# Nanobody substitutions against a putative phage protein from Escherichia coli

Target, a putative phage protein from Escherichia coli: MRIEKAKAQLRIMLAGPAASYMTHSPAIKKVLDELEDKDKRIVELTDALMQMINAYKITIRSGYERITECGGDCDSPEKMISENSDIRMAEAVLKAESKSE

Starting nanobody binder, numbered sequentially along the chain: QVQLQESGGGLVQAGESLRLSCAASGGTSSLFSMGWFRQAPGKEREFVASILWRTGTTYAMDFVKGRFTISRDNSKNTLYLQMNSLKPEDTAVYYCAANTGGYVGVLPSEYDYWGQGTQVTVSS

Folding the sequences together gives this model.
């Protein structure tokens, strides 16, 4: 059973008339509420990380454009980004999170 | 194998609006992000905006902020680009792109799958 289906079934049970007779209903609700809060937090962190990765990539490209406009020499944005371990690590974290689908 | 099909391009006058659509099919359960690029004649393909598929988080270049809005409809596996207040400078072939490799991409090389493109022409 997928986690989203299990959460929905428990929410339906908690909304039903038998919930008040179940010893563990308060604990189940507490866990479900915490899971929802953590899901929201993951979205917030994902947003921030995406913004930082994109801003960094754009900064790399803008720096390249300024150097080449002045007749300088430097690596391409593609090379600088592909070799950047911080960008690679950050993207790996996002990829690992998306696998939880 | 993800397949992308753009639609909604056309000829419009400056100040008008268009909405581009990109229908995704095939292995869409592995989509990580999608984006829009554009290529004006004689220019390189330029990043416009992107969206993380699971969360709906968006990023757009400053030159289109306030005028273009990227969005998605997960139930239809469709990406949109709402283009308002169009200018002659927006004239280009617009491409839909997707990646399954976990990239938060602003470069064309970061996208695995591409549509055929749809022409947008804005006359003054």
């Amino acid at each position: 059973m997928r986690i989203e289906k299990a959460k929905a079934q428990l929410r339906i049970m908690l909304a039903g008339p038998a919930a008040s007779y179940m010893t563990h209903s308060p604990a189940i609700k507490k866990v479900l509420d915490e899971l929802e809060d953590k899901d929201k937090r993951i979205v917030e962190l994902t947003d921030a990380l995406m913004q930082m990765i994109n801003a960094y990539k754009i900064t790399i490209r803008s720096g390249y454009e300024r150097i080449t406009e002045c007749g300088g020499d430097c690596d391409s944005p593609e090379k600088m980004i592909s070799e950047n371990s911080d960008i690679r690590m950050a993207e790996a974290v996002l990829k690992a999170e998306s696998k939880s689908e | 194998q993800v397949q992308l099909q753009e639609s909604g391009g056309g000829l419009v006058q400056a100040g008008e609006s268009l909405r581009l659509s990109c229908a995704a099919s095939g292995g869409t359960s592995s989509l990580f992000s999608m984006g829009w690029f554009r290529q004006a004649p004689g220019k390189e393909r330029e990043f416009v905006a992107s969206i993380l598929w699971r969360t709906g988080t968006t990023y757009a270049m400053d030159f289109v902020k306030g005028r273009f809005t990227i969005s998605r409809d997960n139930s239809k596996n469709t990406l949109y680009l709402q283009m308002n207040s169009l200018k002659p400078e927006d004239t280009a072939v617009y491409y839909c792109a997707a990646n399954t490799g976990g990239y938060v991409g602003v470069l064309p090389s970061e996208y695995d799958y591409w549509g055929q493109g749809t022409q947008v022409t804005v006359s003054s």

Every structure and binding effect described here is computed, not measured.

## Candidate 1: S29P and S50T

How does predicted affinity change with S29P in CDR1 and S50T in CDR2?

Result: It falls. Binder S29 has no lasting target contact, and binder S50 only grazes target M50 and N54. Proline restricts the backbone and threonine adds a branch, but the candidate has no reliably modelled pose, so neither can be singled out. The starting sequence remains the working design.

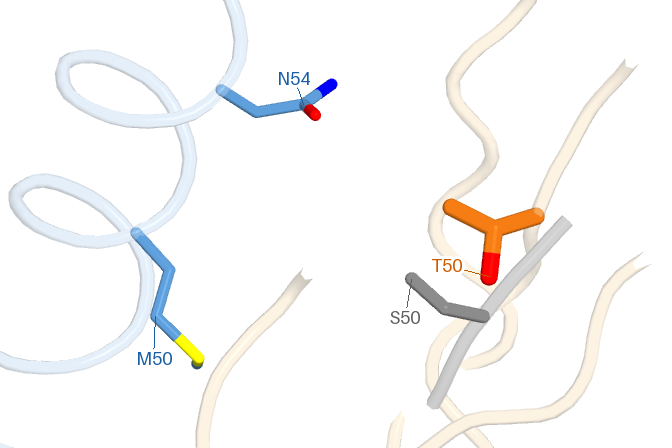
S50T near target M50 and N54, with the old side chain gray, the new one orange and target residues blue. Dashes in these pictures mark polar contacts in a single prediction; the text counts only contacts that most of the models share.

## Candidate 2: E110Q

Is predicted binding gained or reduced with E110Q in CDR3?

Result: Reduced. Binder E110 rests against target K57 and forms a salt bridge with it, while lying near the similarly charged target E91. Glutamine keeps the size but drops the charge, and the pose becomes uncertain. The attraction to the lysine probably outweighs any repulsion from the glutamate.

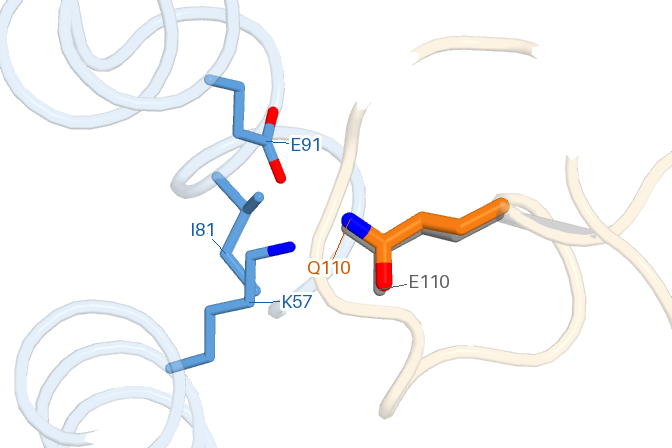
E110Q laid onto the earlier design's pose, with target K57, I81 and E91.

## Candidate 3: T55F

With T55F in CDR2, would you expect a stronger or weaker binder?

Result: Stronger, by prediction. Binder T55 merely brushes target V43, T46 and D47, whereas phenylalanine lies against target T46, E97 and S98. The large ring seems to cover helical surface that threonine cannot reach. Binder Y59 also gains contact with target M50, and binder V104 with target E91. T55F enters the working design.

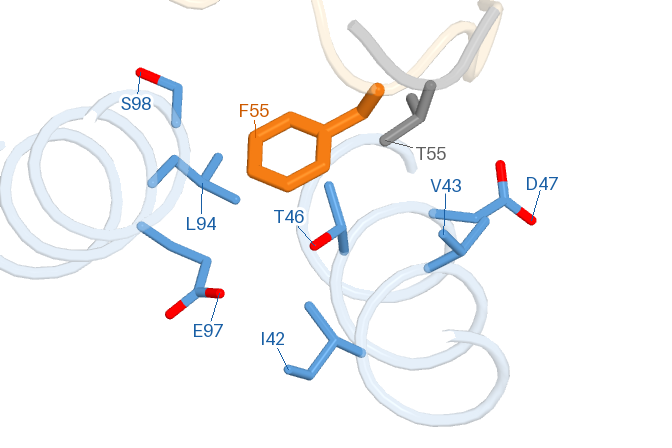
T55F among target V43, T46, D47, E97 and S98.

## Candidate 4: E110Q

What does E110Q do to predicted affinity with binder F55 in place?

Result: It falls sharply. Glutamine again lacks the charge for binder E110's salt bridge to target K57, and no dependable pose emerges. The added packing in CDR2 apparently cannot replace this charge pair, and E110 stays.

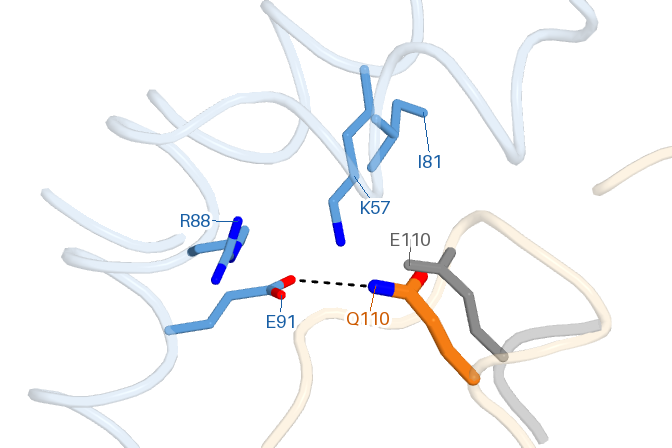
E110Q with target K57, I81, R88 and E91.

## Candidate 5: G102N

Does G102N in CDR3 increase or reduce predicted binding?

Result: Neither; it is about the same. Binder G102 has only glancing contact with target E91 and K95. Asparagine settles against that lysine, which also gains backbone hydrogen bonds with binder T100 and G101. These additions bring no clear benefit, and the contacts do not show why. The working design keeps glycine.

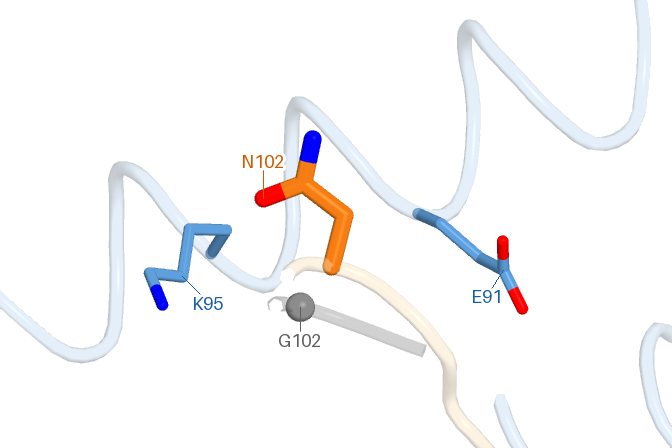
G102N beside target E91 and K95.

## Candidate 6: F32Y and G102N

If F32Y in CDR1 and G102N were made together, would the predicted binder be stronger or weaker?

Result: Much weaker. Binder F32 normally sits against target L94 and K95, with binder G102 skimming target E91 and K95, but this candidate cannot be placed with confidence. G102N alone changes little, which points to F32Y or the pairing. Tyrosine's hydroxyl may be hard to accommodate at a largely nonpolar contact.

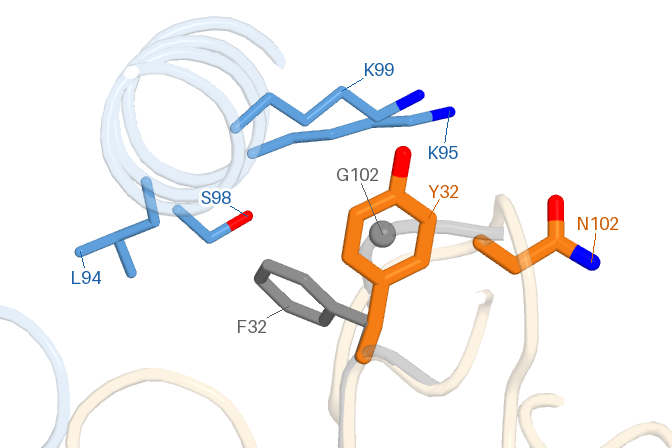
F32Y and G102N laid onto the earlier design's pose, with target L94, K95, S98 and K99.

## Candidate 7: T57L and V104T

Describe the change in predicted affinity from T57L in CDR2 and V104T in CDR3.

Result: Predicted affinity rises. Binder T57 rests on target D47, and leucine extends that contact to target T46 and M50. At binder position 104, threonine keeps valine's packing against target M50 and I53 and adds hydrogen bonds to target N54, K57 and E91. Its similar shape and extra hydroxyl plausibly suit this mixed surface. Binder Y103 also gains contact with target E91. Neither substitution is isolated, and both join the working design.

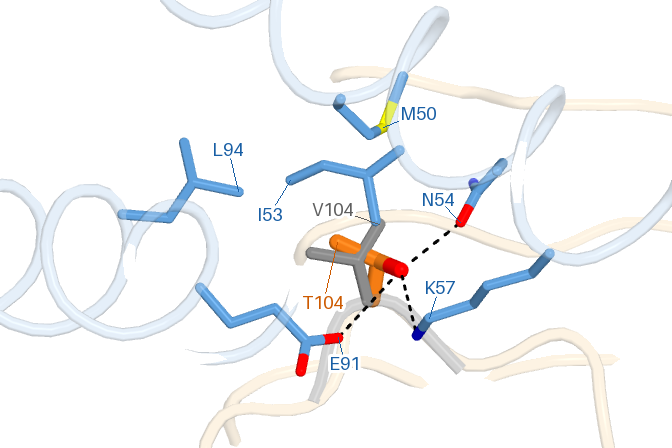
V104T surrounded by target M50, I53, N54, K57 and E91.

## Candidate 8: Y103A

Is binding predicted to be gained or reduced with Y103A in CDR3?

Result: Neither; it hardly moves. Binder Y103 leans on target E91, while alanine scarcely reaches target K57 and E91. The ring's contact therefore seems to contribute little. The working design is unchanged.

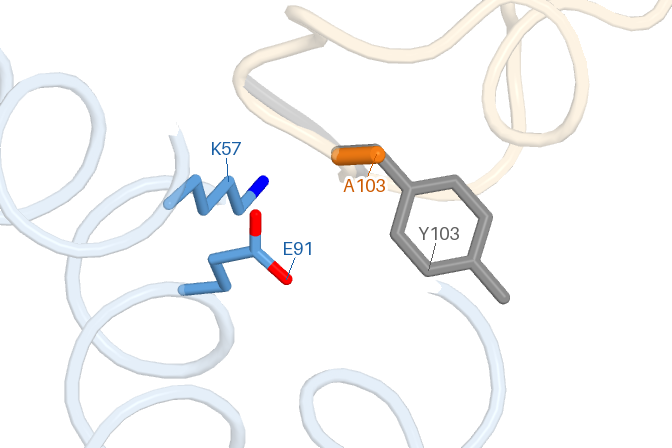
Y103A near target K57 and E91.

## Candidate 9: F55T

Would you expect F55T, which restores the starting residue, to make a stronger or weaker binder?

Result: Weaker in the prediction. The packing of binder F55 against target T46, E97 and S98 disappears, and threonine holds no steady contact. A new salt bridge between binder E44 and target R61 does not make up the difference. This reversal supports the value of the ring, which stays.

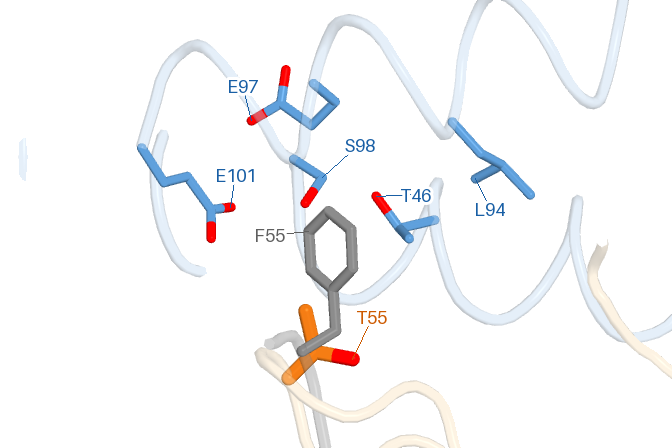
F55T with target T46, L94, E97, S98 and E101.

## Candidate 10: G105Y

How does predicted affinity respond to G105Y in CDR3?

Result: It drops steeply. Binder G105 lies lightly against target N54 and K57, and tyrosine only grazes the lysine. Next door, binder T104 loses its packing on target M50 and I53, and its hydrogen bond to target K57 gives way to a backbone one. New links from binder E44 to target R61 and binder S109 to target E78 do not compensate. The loop probably needs glycine's small size or flexibility to seat T104.

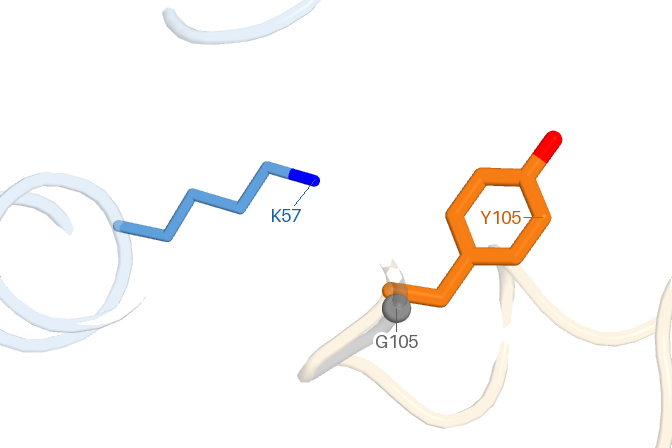
G105Y beside target K57.

## Candidate 11: L57V and G105T

Is predicted binding gained or reduced with L57V and G105T?

Result: Greatly reduced. Valine at binder position 57 keeps target D47 and M50 but no longer reaches target T46. Threonine at binder position 105, like glycine, makes only faint contact with target N54 and K57. Binder L107 loses target P77, although binder E44 pairs with target R61. The outcome fits a need for glycine at 105, but the shorter valine may share the cost.

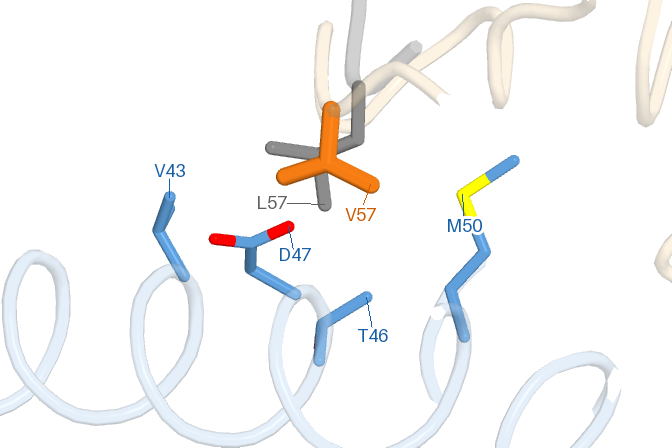
L57V with target V43, T46, D47 and M50.

## Candidate 12: G102N and T104V

If G102N and T104V were made, would you call the predicted binder stronger or weaker?

Result: Weaker. Binder N102 again meets target K95, as do the backbones of binder T100 and G101. Valine at 104 still packs against target M50 and I53 but cannot make threonine's side-chain hydrogen bonds to target N54, K57 and E91. Binder Y103 also loses contact with target E91. Since G102N is roughly neutral in an earlier design, the missing hydroxyl is the likelier cause.

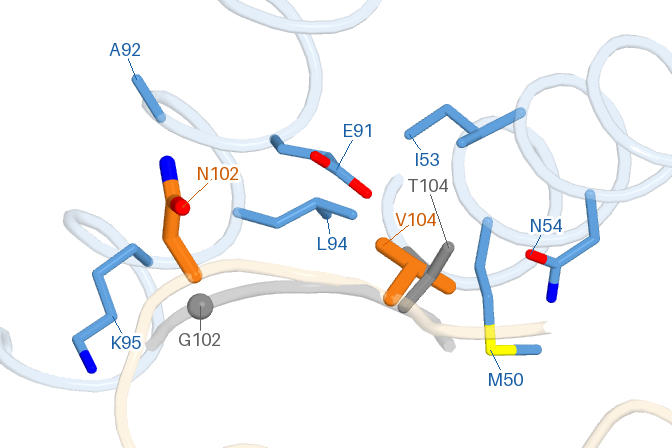
T104V and G102N with target M50, I53, N54, E91 and K95.

## Candidate 13: R54S and F55T

What happens to predicted affinity with R54S and F55T in CDR2?

Result: It falls. Binder R54 only skims target S98 and E101, and serine keeps just the slight touch on S98. F55T again gives up the ring's contacts with target T46, E97 and S98, and binder F32 also loses target S98. F55T lowers predicted affinity by itself, so this candidate says little about the arginine.

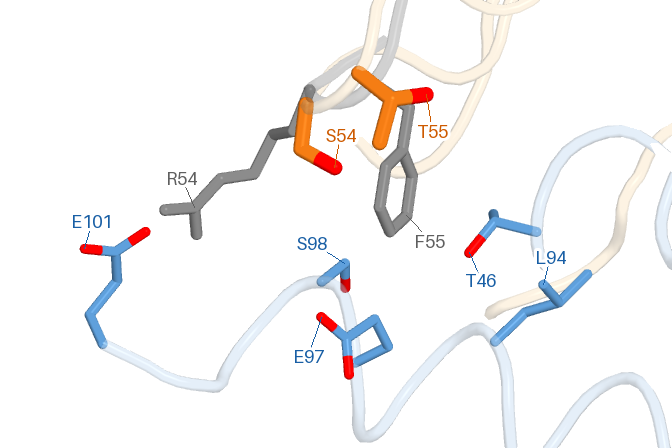
F55T and R54S with target T46, E97, S98 and E101.

## Candidate 14: S50N and Y103I

Do S50N in CDR2 and Y103I in CDR3 bring a predicted gain or reduction in binding?

Result: A gain. Binder S50 hardly reaches target N54, while the longer asparagine hydrogen-bonds to it, a natural pairing of amides. Binder I103 rests on target E91 as tyrosine does, and binder L52 gains contact with target L94. Binder T104 loses its packing on target M50 and its side-chain hydrogen bonds to target K57 and E91, but gains a backbone bond to that lysine. The new amide pairing may help, though neither substitution is tested alone. Both enter the working design.

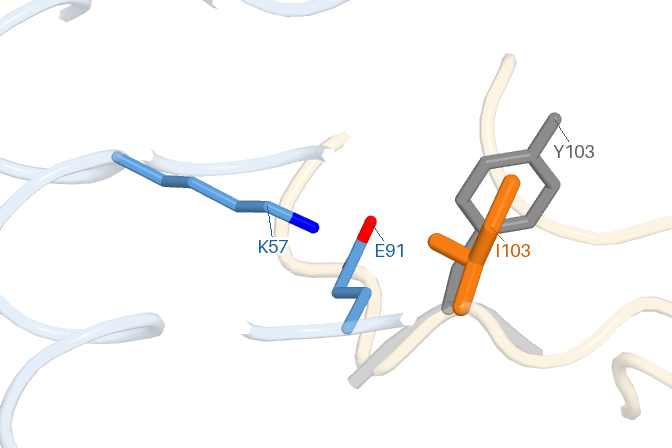
Y103I next to target K57 and E91.

## Candidate 15: I51N

With I51N in CDR2, is the binder expected to be stronger or weaker?

Result: Weaker. Either residue at binder position 51 only brushes target M50. Binder T104 regains a hydrogen bond to target E91, while binder R54 loses one to the backbone of target E101. Isoleucine here usually faces the nanobody's core, so a polar replacement may unsettle CDR2 from within.

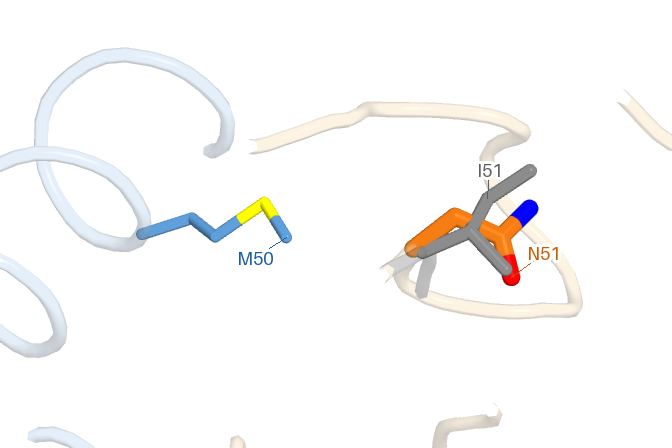
I51N near target M50.

## Candidate 16: T58I

Describe the effect of T58I in CDR2 on predicted affinity.

Result: Predicted affinity holds roughly steady. Binder position 58 hydrogen-bonds to target Q51 through the backbone, which isoleucine can do as well as threonine. Binder R54 loses its bond to the backbone of target E101 without evident cost. The working design keeps threonine.

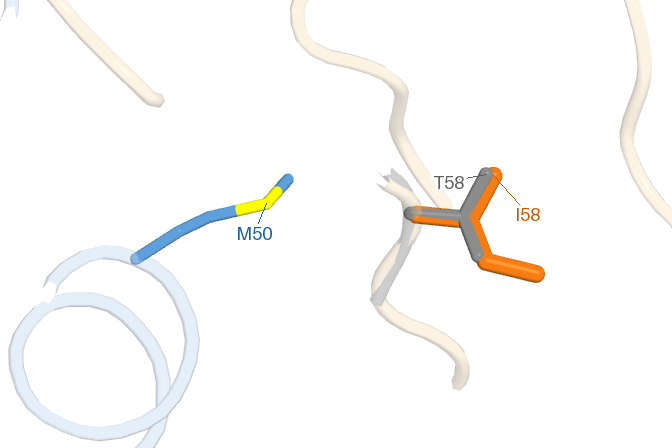
T58I with target M50.

## Candidate 17: I51F and F55S

Is predicted binding gained or reduced with I51F and F55S?

Result: Reduced. Binder F51, like isoleucine, stays at the fringe of target M50. Serine at 55 forfeits the ring's contacts with target T46, E97, S98 and E101. Binder L52 loses target L94 and binder T104 loses target I53, although binder Y59 gains target A55. Losing the ring fits the earlier pattern, but extra bulk at 51 may also contribute.

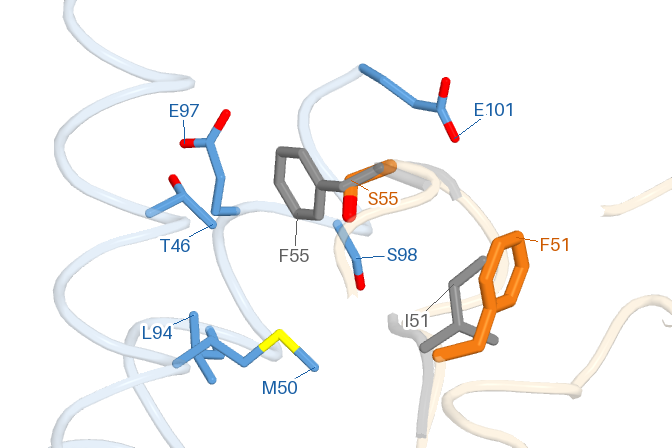
F55S and I51F with target T46, M50, E97, S98 and E101.

## Candidate 18: T58I and L107A

If T58I were combined with L107A in CDR3, would you expect a stronger or weaker binder?

Result: Weaker, as modelled. Binder L107 spans target R61, P77, E78 and I81, while alanine retains only R61. Binder I58 keeps the backbone bond to target Q51, binder R54 again loses its bond to target E101, and binder S109 gains one to target E78. T58I alone makes little difference, so the lost leucine packing is the probable cause.

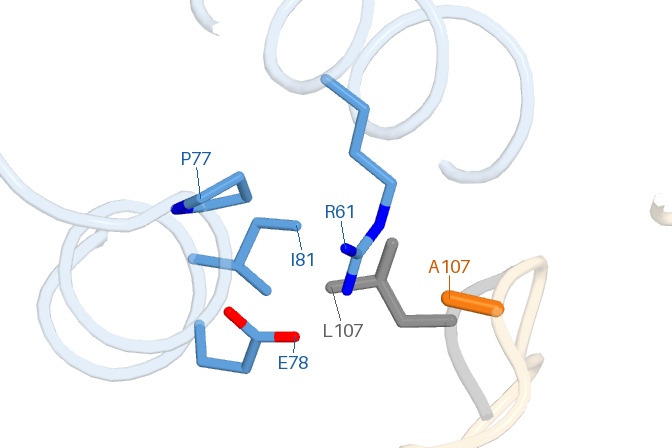
L107A with target R61, P77, E78 and I81.

## The overall best design

Candidate 14 is the best design, carrying S50N, T55F, T57L, Y103I and V104T. It has a confidently modelled interface and is predicted to bind far better than the starting nanobody.

Final sequence: QVQLQESGGGLVQAGESLRLSCAASGGTSSLFSMGWFRQAPGKEREFVANILWRFGLTYAMDFVKGRFTISRDNSKNTLYLQMNSLKPEDTAVYYCAANTGGITGVLPSEYDYWGQGTQVTVSS

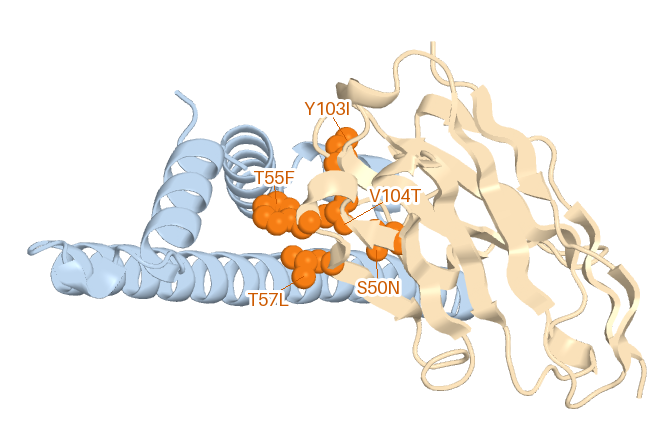
The final complex, with the target pale blue, the binder pale orange and the side chains that differ from the start as orange spheres.

## What does this target want from a binder?

The predictions favor substantial nonpolar side chains against the target's helices. The clearest case is binder F55, over target T46, E97, S98 and E101. Evidence from paired substitutions also supports binder L107 over target P77, E78 and I81, binder F32 against target L94 and K95, and, less certainly, binder L57 along target V43, T46 and D47. Binder L52, Y59 and V106 pack around target M50, N54 and I58, but are never varied.

Among polar contacts, the predictions favor a negative charge at binder position 110 to pair with target K57. They also lean toward hydrogen-bonding partners for target N54, supplied by binder N50 and T104, the latter also packing against target I53.

The predictions argue against neutralizing binder E110, shrinking F55 or L107, adding a hydroxyl to F32, making I51 polar, or putting a larger residue in place of G105. Binder positions 58, 102 and 103 appear more tolerant, and extra contacts alone do not ensure higher predicted affinity.